Reading a nanobody interface on isocitrate dehydrogenase

The surface this nanobody covers is a group of helices and a short connecting loop on NADP-dependent isocitrate dehydrogenase from Gammaproteobacteria. Every structure and binding outcome here is computed, and none is measured.

The target sequence: LALGASLEDLAIKTRDAKIKVLADTLSQANKDFLDNDKSPRRKVGELDPRGSHFYLAYYWVKALAEQTGNAELNAKFEPIYIELKANKDKIVKELNDA

The starting nanobody: EVQLVESGGGLVQPGGSLRLSCAASGFTFSSYWMSWVRQAPGKGLEWIGRITKRGLPFYNPSLESLVTISRDNSKNTLYLQMNSLRAEDTATYYCARVGDGSIGPDTGMDYWGQGTTVTVSS

Numbering runs sequentially along each chain, without an antibody scheme. The binder's CDR2 lies along the target helices spanning K62 to K85, while CDR1 and CDR3 meet the target loop Q67 to G69, and CDR3 also reaches target V21 to Q28. Each candidate edits the parent sequence, meaning the best binder so far, and is compared with it.

In CDR3, I103 rests against target V21, D24, T25 and Q67. Is I103N good or bad for binding? Bad, by prediction, and the candidate has no reliable placement. A polar amide probably makes a poor substitute for hydrocarbon beside target V21.

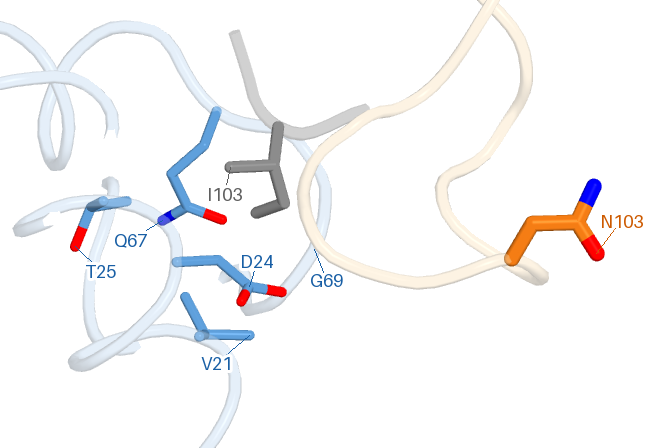
I103N laid onto the parent's pose near target V21, D24, T25 and Q67, with the old side chain gray, the new one orange and target residues blue. The close-ups each come from a single predicted structure, whose polar contacts are dashed; only those that persist from model to model count as bonds in the text.

F58 in CDR2 lies against target K62, A65, E66 and Y81, and the backbone of G99 in CDR3 hydrogen-bonds to target T68. Would you expect F58Y with G99T to destabilise the complex? No, it is predicted to be stabilised, and both edits enter the parent sequence. Y58 keeps all those partners except K62, and T99 keeps the backbone bond. Binder R50, Y59 and P61 gain contacts with target E66, K62 and D32 respectively, while binder I103 loses target T25 and Q67. The interface seems to settle differently, though neither edit can take sole credit.

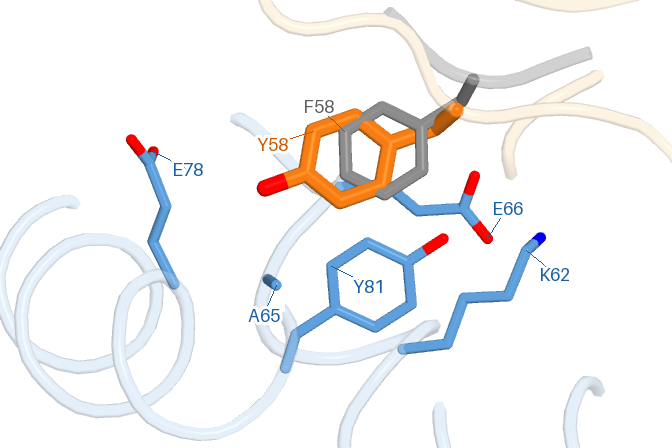
F58Y among target K62, A65, E66 and Y81.

R50 in CDR2 leans on target E66 and hydrogen-bonds to its backbone. With R50N, would the binder hold on more firmly? No, far less firmly, the prediction says, and no dependable pose emerges. Asparagine probably falls short of that backbone, and it offers the glutamate no positive charge.

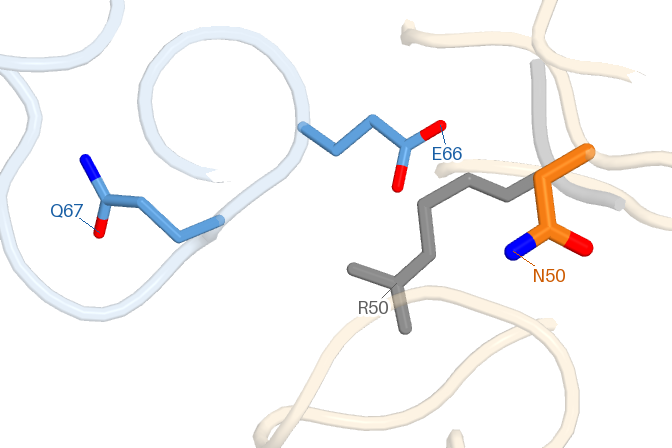
R50N beside target E66 and Q67.

The backbone of S102 in CDR3 hydrogen-bonds to target T68 and G69. What does S102E do to binding strength? Predicted strength drops sharply, leaving the pose uncertain. Where two backbones run so close, a long, charged side chain may be hard to accommodate.

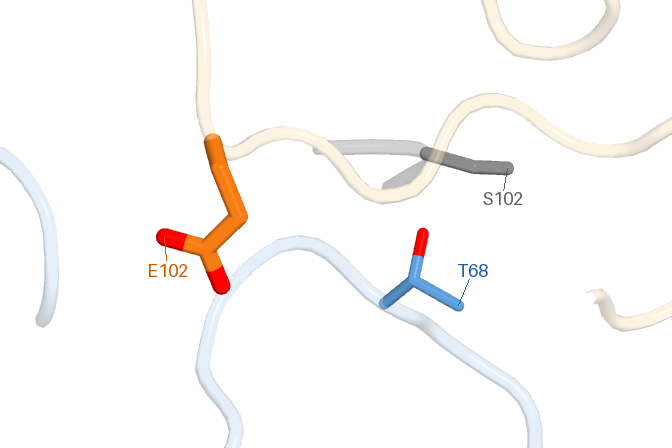
S102E overlaid on the parent's pose beside target T68.

Binder Y58 contacts target A65, E66 and Y81, and P105 in CDR3 sits against target Q28. Is Y58F with P105N an improvement? No, it is a large predicted regression, with no trustworthy pose. Losing proline's rigid ring may loosen CDR3, but the two edits are not tested apart.

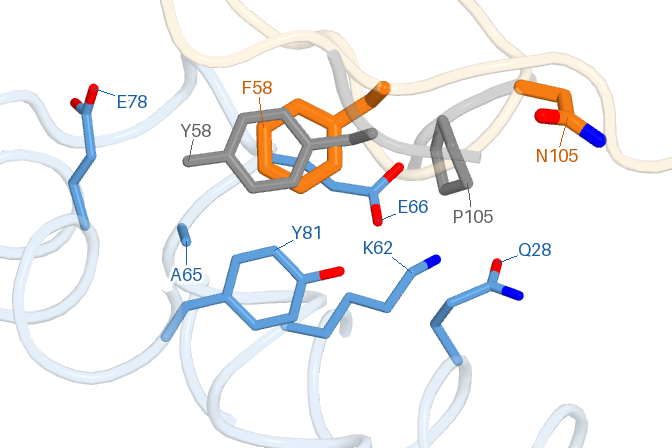
Y58F and P105N with target Q28, A65, E66 and Y81.

In CDR2, L56 nestles against target E78 and I82, and the backbone of Y59 bonds to target K62. Are L56I and Y59W together good or bad for binding? Bad, as modelled. Those contacts survive and W59 adds one with target K85, but binder R50 stops leaning on target E66. That loss may outweigh the gain, whichever edit causes it.

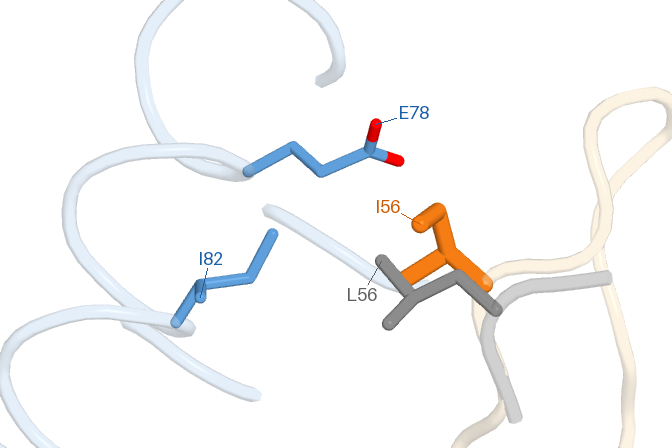
L56I beside target E78 and I82.

Y59 meets target K62 through its backbone. Should Y59F destabilise the complex? No, computed stability stays about the same, and the parent sequence keeps tyrosine. F59 makes the same bond, so the hydroxyl appears dispensable.

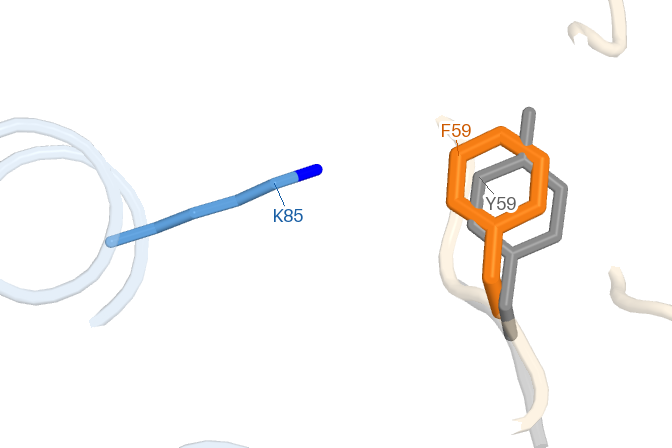
Y59F near target K85.

In CDR3, G101 makes backbone hydrogen bonds to target T68, and I103 touches target V21 and D24. Would G101Y with I103H give a firmer hold? No, the predicted hold is far weaker, and the binder cannot be placed with confidence. Tyrosine may crowd a turn suited to glycine, histidine may be too polar for the helix face, or both.

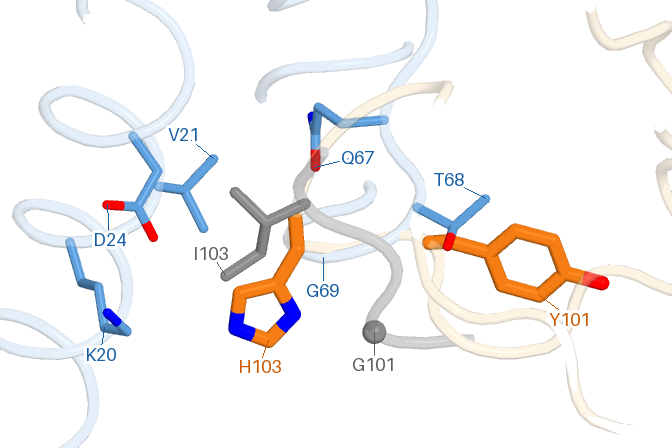
G101Y and I103H overlaid on the parent's pose near target V21, D24 and T68.

V98 in CDR3 only grazes target T68, whereas binder S102 bonds to target T68 and G69. How does V98I with S102D affect binding strength? It falls steeply in the prediction, with no settled pose. The echo of S102E suggests that an acid is unwelcome at 102, although V98I may contribute.

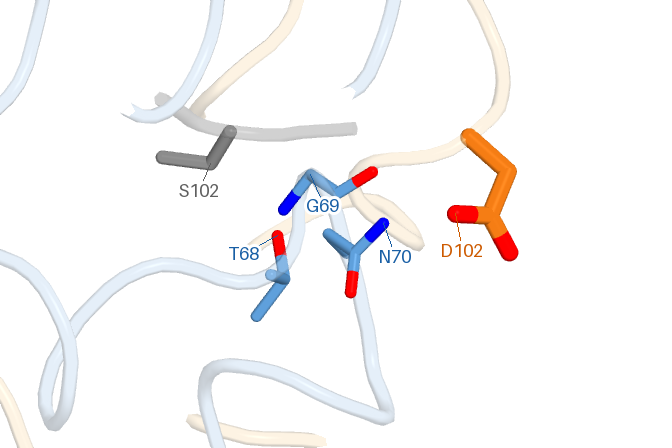
S102D overlaid on the parent's pose beside target T68, G69 and N70.

W33 in CDR1 lies against target E66, T68 and N74, and binder L56 against target E78 and I82. Does W33H with L56Y improve binding? No, it is a predicted regression, and the new contacts are uncertain. Histidine offers less nonpolar surface and tyrosine needs more room, so either could be responsible.

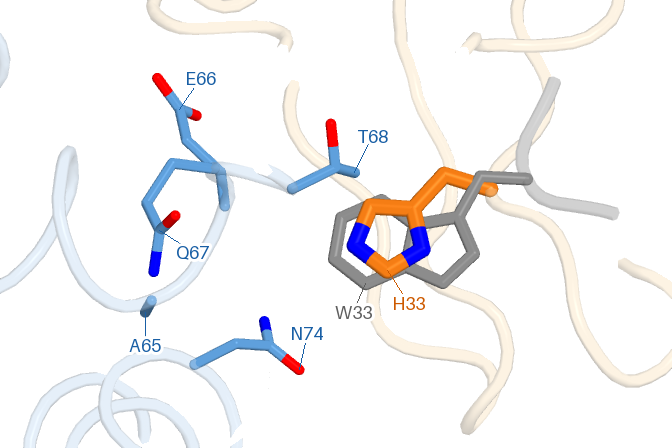
W33H among target E66, T68 and N74.

T52 in CDR2 has no consistent contact with the target. Is T52R good or bad for binding? Very bad, according to the model, which finds no convincing pose. Lost contacts cannot explain this; perhaps arginine is simply too large for the space.

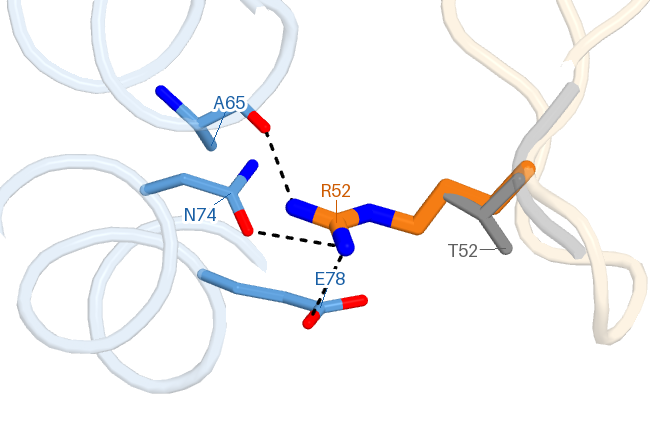
T52R near target A65, N74 and E78.

Binder Y58 rests on target A65, E66 and Y81, while G104 in CDR3 makes no lasting contact. Would you expect Y58F with G104P to destabilise the complex? No, it is predicted to be more stable, and both edits are carried forward. F58 keeps the same partners and P104 brushes target Q28. Binder I103 gains target T25, Q67 and G69, though binder S102 loses its bond to G69. Proline may brace CDR3 in a shape that seats I103 well, but its effect is not isolated.

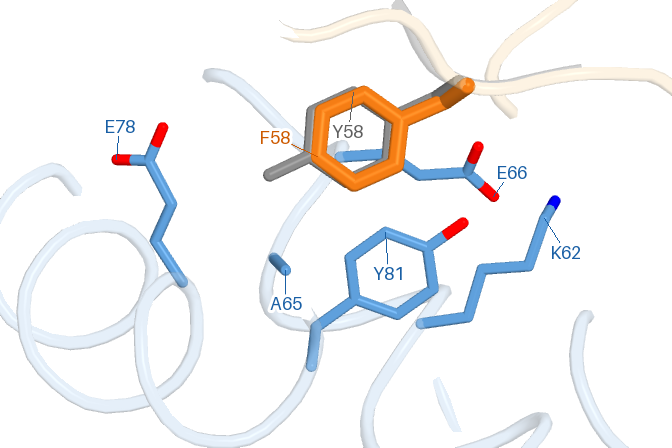
Y58F among target K62, A65, E66 and Y81.

R50 still touches target E66 and bonds to its backbone. Would the binder hold more firmly with R50G? No, it is expected to hold much less firmly, and its placement is unresolved. Together with R50N, this suggests that the site needs arginine's reach, its charge, or both.

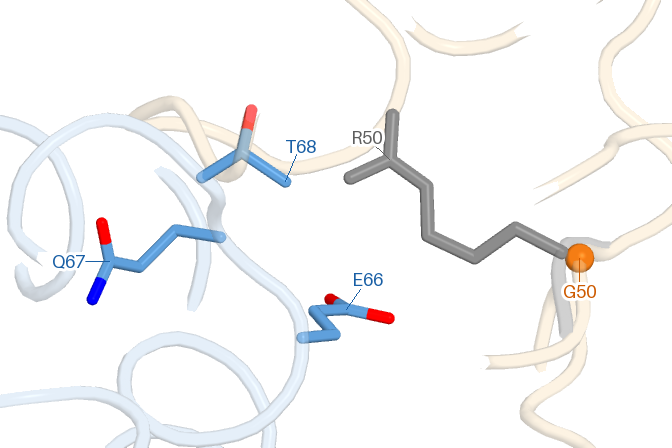
R50G overlaid on the parent's pose near target E66, Q67 and T68.

P57 in CDR2 skims target Y81 and K85, and the backbone of binder G101 bonds to target T68. What is the impact of P57I with G101E? Computed binding strength decreases greatly, with no reliable pose to inspect. Both candidates that replace G101 fare badly, hinting that a side chain fits poorly there, but each carries a second edit.

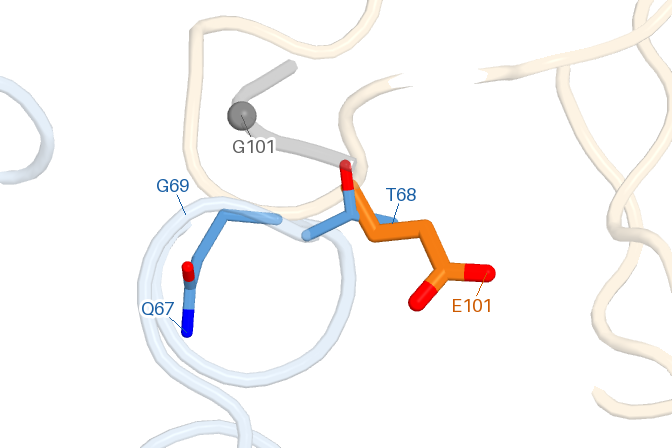
G101E overlaid on the parent's pose beside target Q67, T68 and G69.

Binder W33 presses on target E66, T68 and N74. Does W33F represent an improvement? Yes, a predicted one, and it joins the parent sequence. F33 keeps those contacts and adds target Q67. Binder T52 now touches and hydrogen-bonds to target E78, and binder R54 bonds to target N74, while binder Y59 loses its bond to target K62 and binder I103 leaves target G69. The smaller nonpolar ring plausibly lets CDR2 settle closer to the helix.

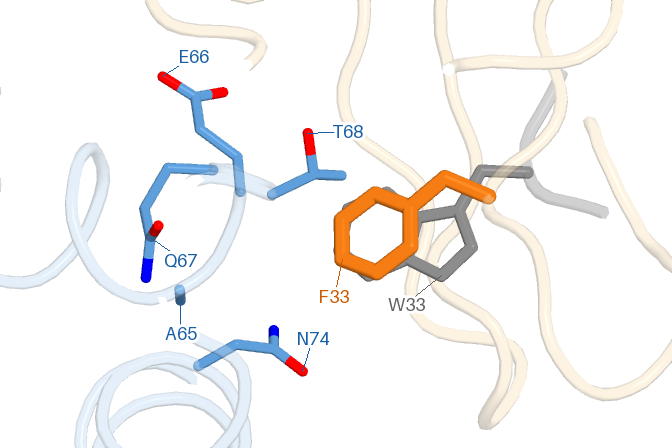
W33F among target E66, Q67, T68 and N74.

Binder L56 contacts target E78 and I82, and D100 in CDR3 hardly reaches target T68. Is L56I with D100S good or bad? Neither, by prediction, so the parent sequence stands. I56 keeps both partners and adds target Y81, while S100 remains marginal. Both edits seem tolerated, unless their effects cancel.

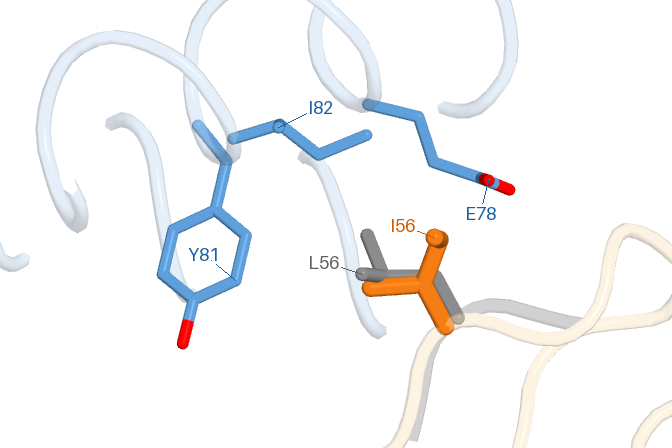
L56I beside target E78, Y81 and I82.

The backbone of binder T99 bonds to target T68, and binder P105 rests on target Q28 and E66. Would T99A with P105G destabilise the complex? Yes, modelled stability falls. A99 keeps the bond, but G105 only grazes Q28 and binder I103 loses target V21. Binder R50 gains a salt bridge to target E66, and binder P104 meets target A63 and E66, apparently without compensating. A more flexible CDR3 may be the cause, though T99A could share the blame.

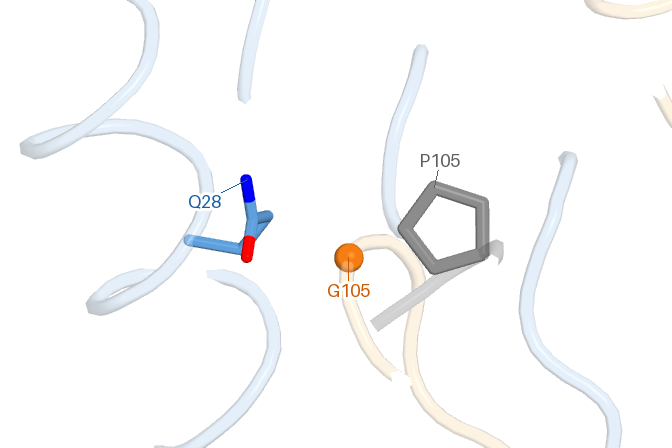
P105G beside target Q28, with the parent laid onto the candidate's pose.

The best design overall carries W33F, G99T and G104P, with position 58 back at phenylalanine. It is predicted to bind far better than the start, through a confidently modelled interface.

Its sequence: EVQLVESGGGLVQPGGSLRLSCAASGFTFSSYFMSWVRQAPGKGLEWIGRITKRGLPFYNPSLESLVTISRDNSKNTLYLQMNSLRAEDTATYYCARVTDGSIPPDTGMDYWGQGTTVTVSS

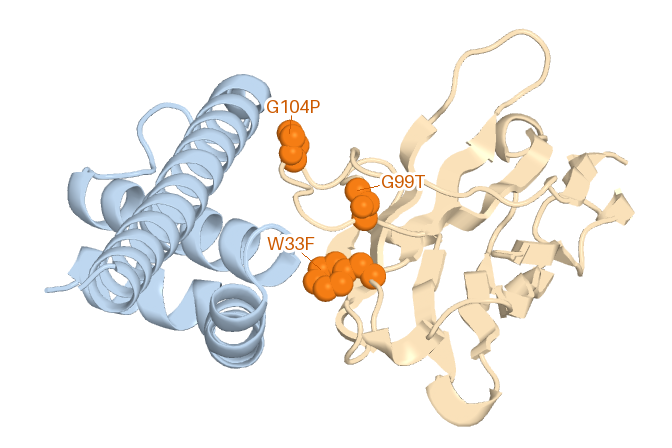
The final complex, with the target pale blue, the binder pale orange and side chains that differ from the start as orange spheres.

What, then, does this target want? At target T68, the predictions favor backbone hydrogen bonds from binder positions 99, 101 and 102, with glycine at 101 and a small, neutral serine at 102. They favor a hydrophobic I103 against the helix bearing target V21, followed by prolines at 104 and 105. Around target E66 they favor arginine at binder position 50 and an aromatic ring at 58, with phenylalanine over tryptophan at 33. Target E78 is served by a compact T52, a salt bridge from R54 and an aliphatic side chain at 56, while binder E64 pairs with target K85.

The predictions argue against shortening R50, putting arginine at 52, an acid at 102 or a polar residue at 103. Less certainly, because the evidence comes from paired edits, they also argue against giving 101 a side chain or removing the proline at 105.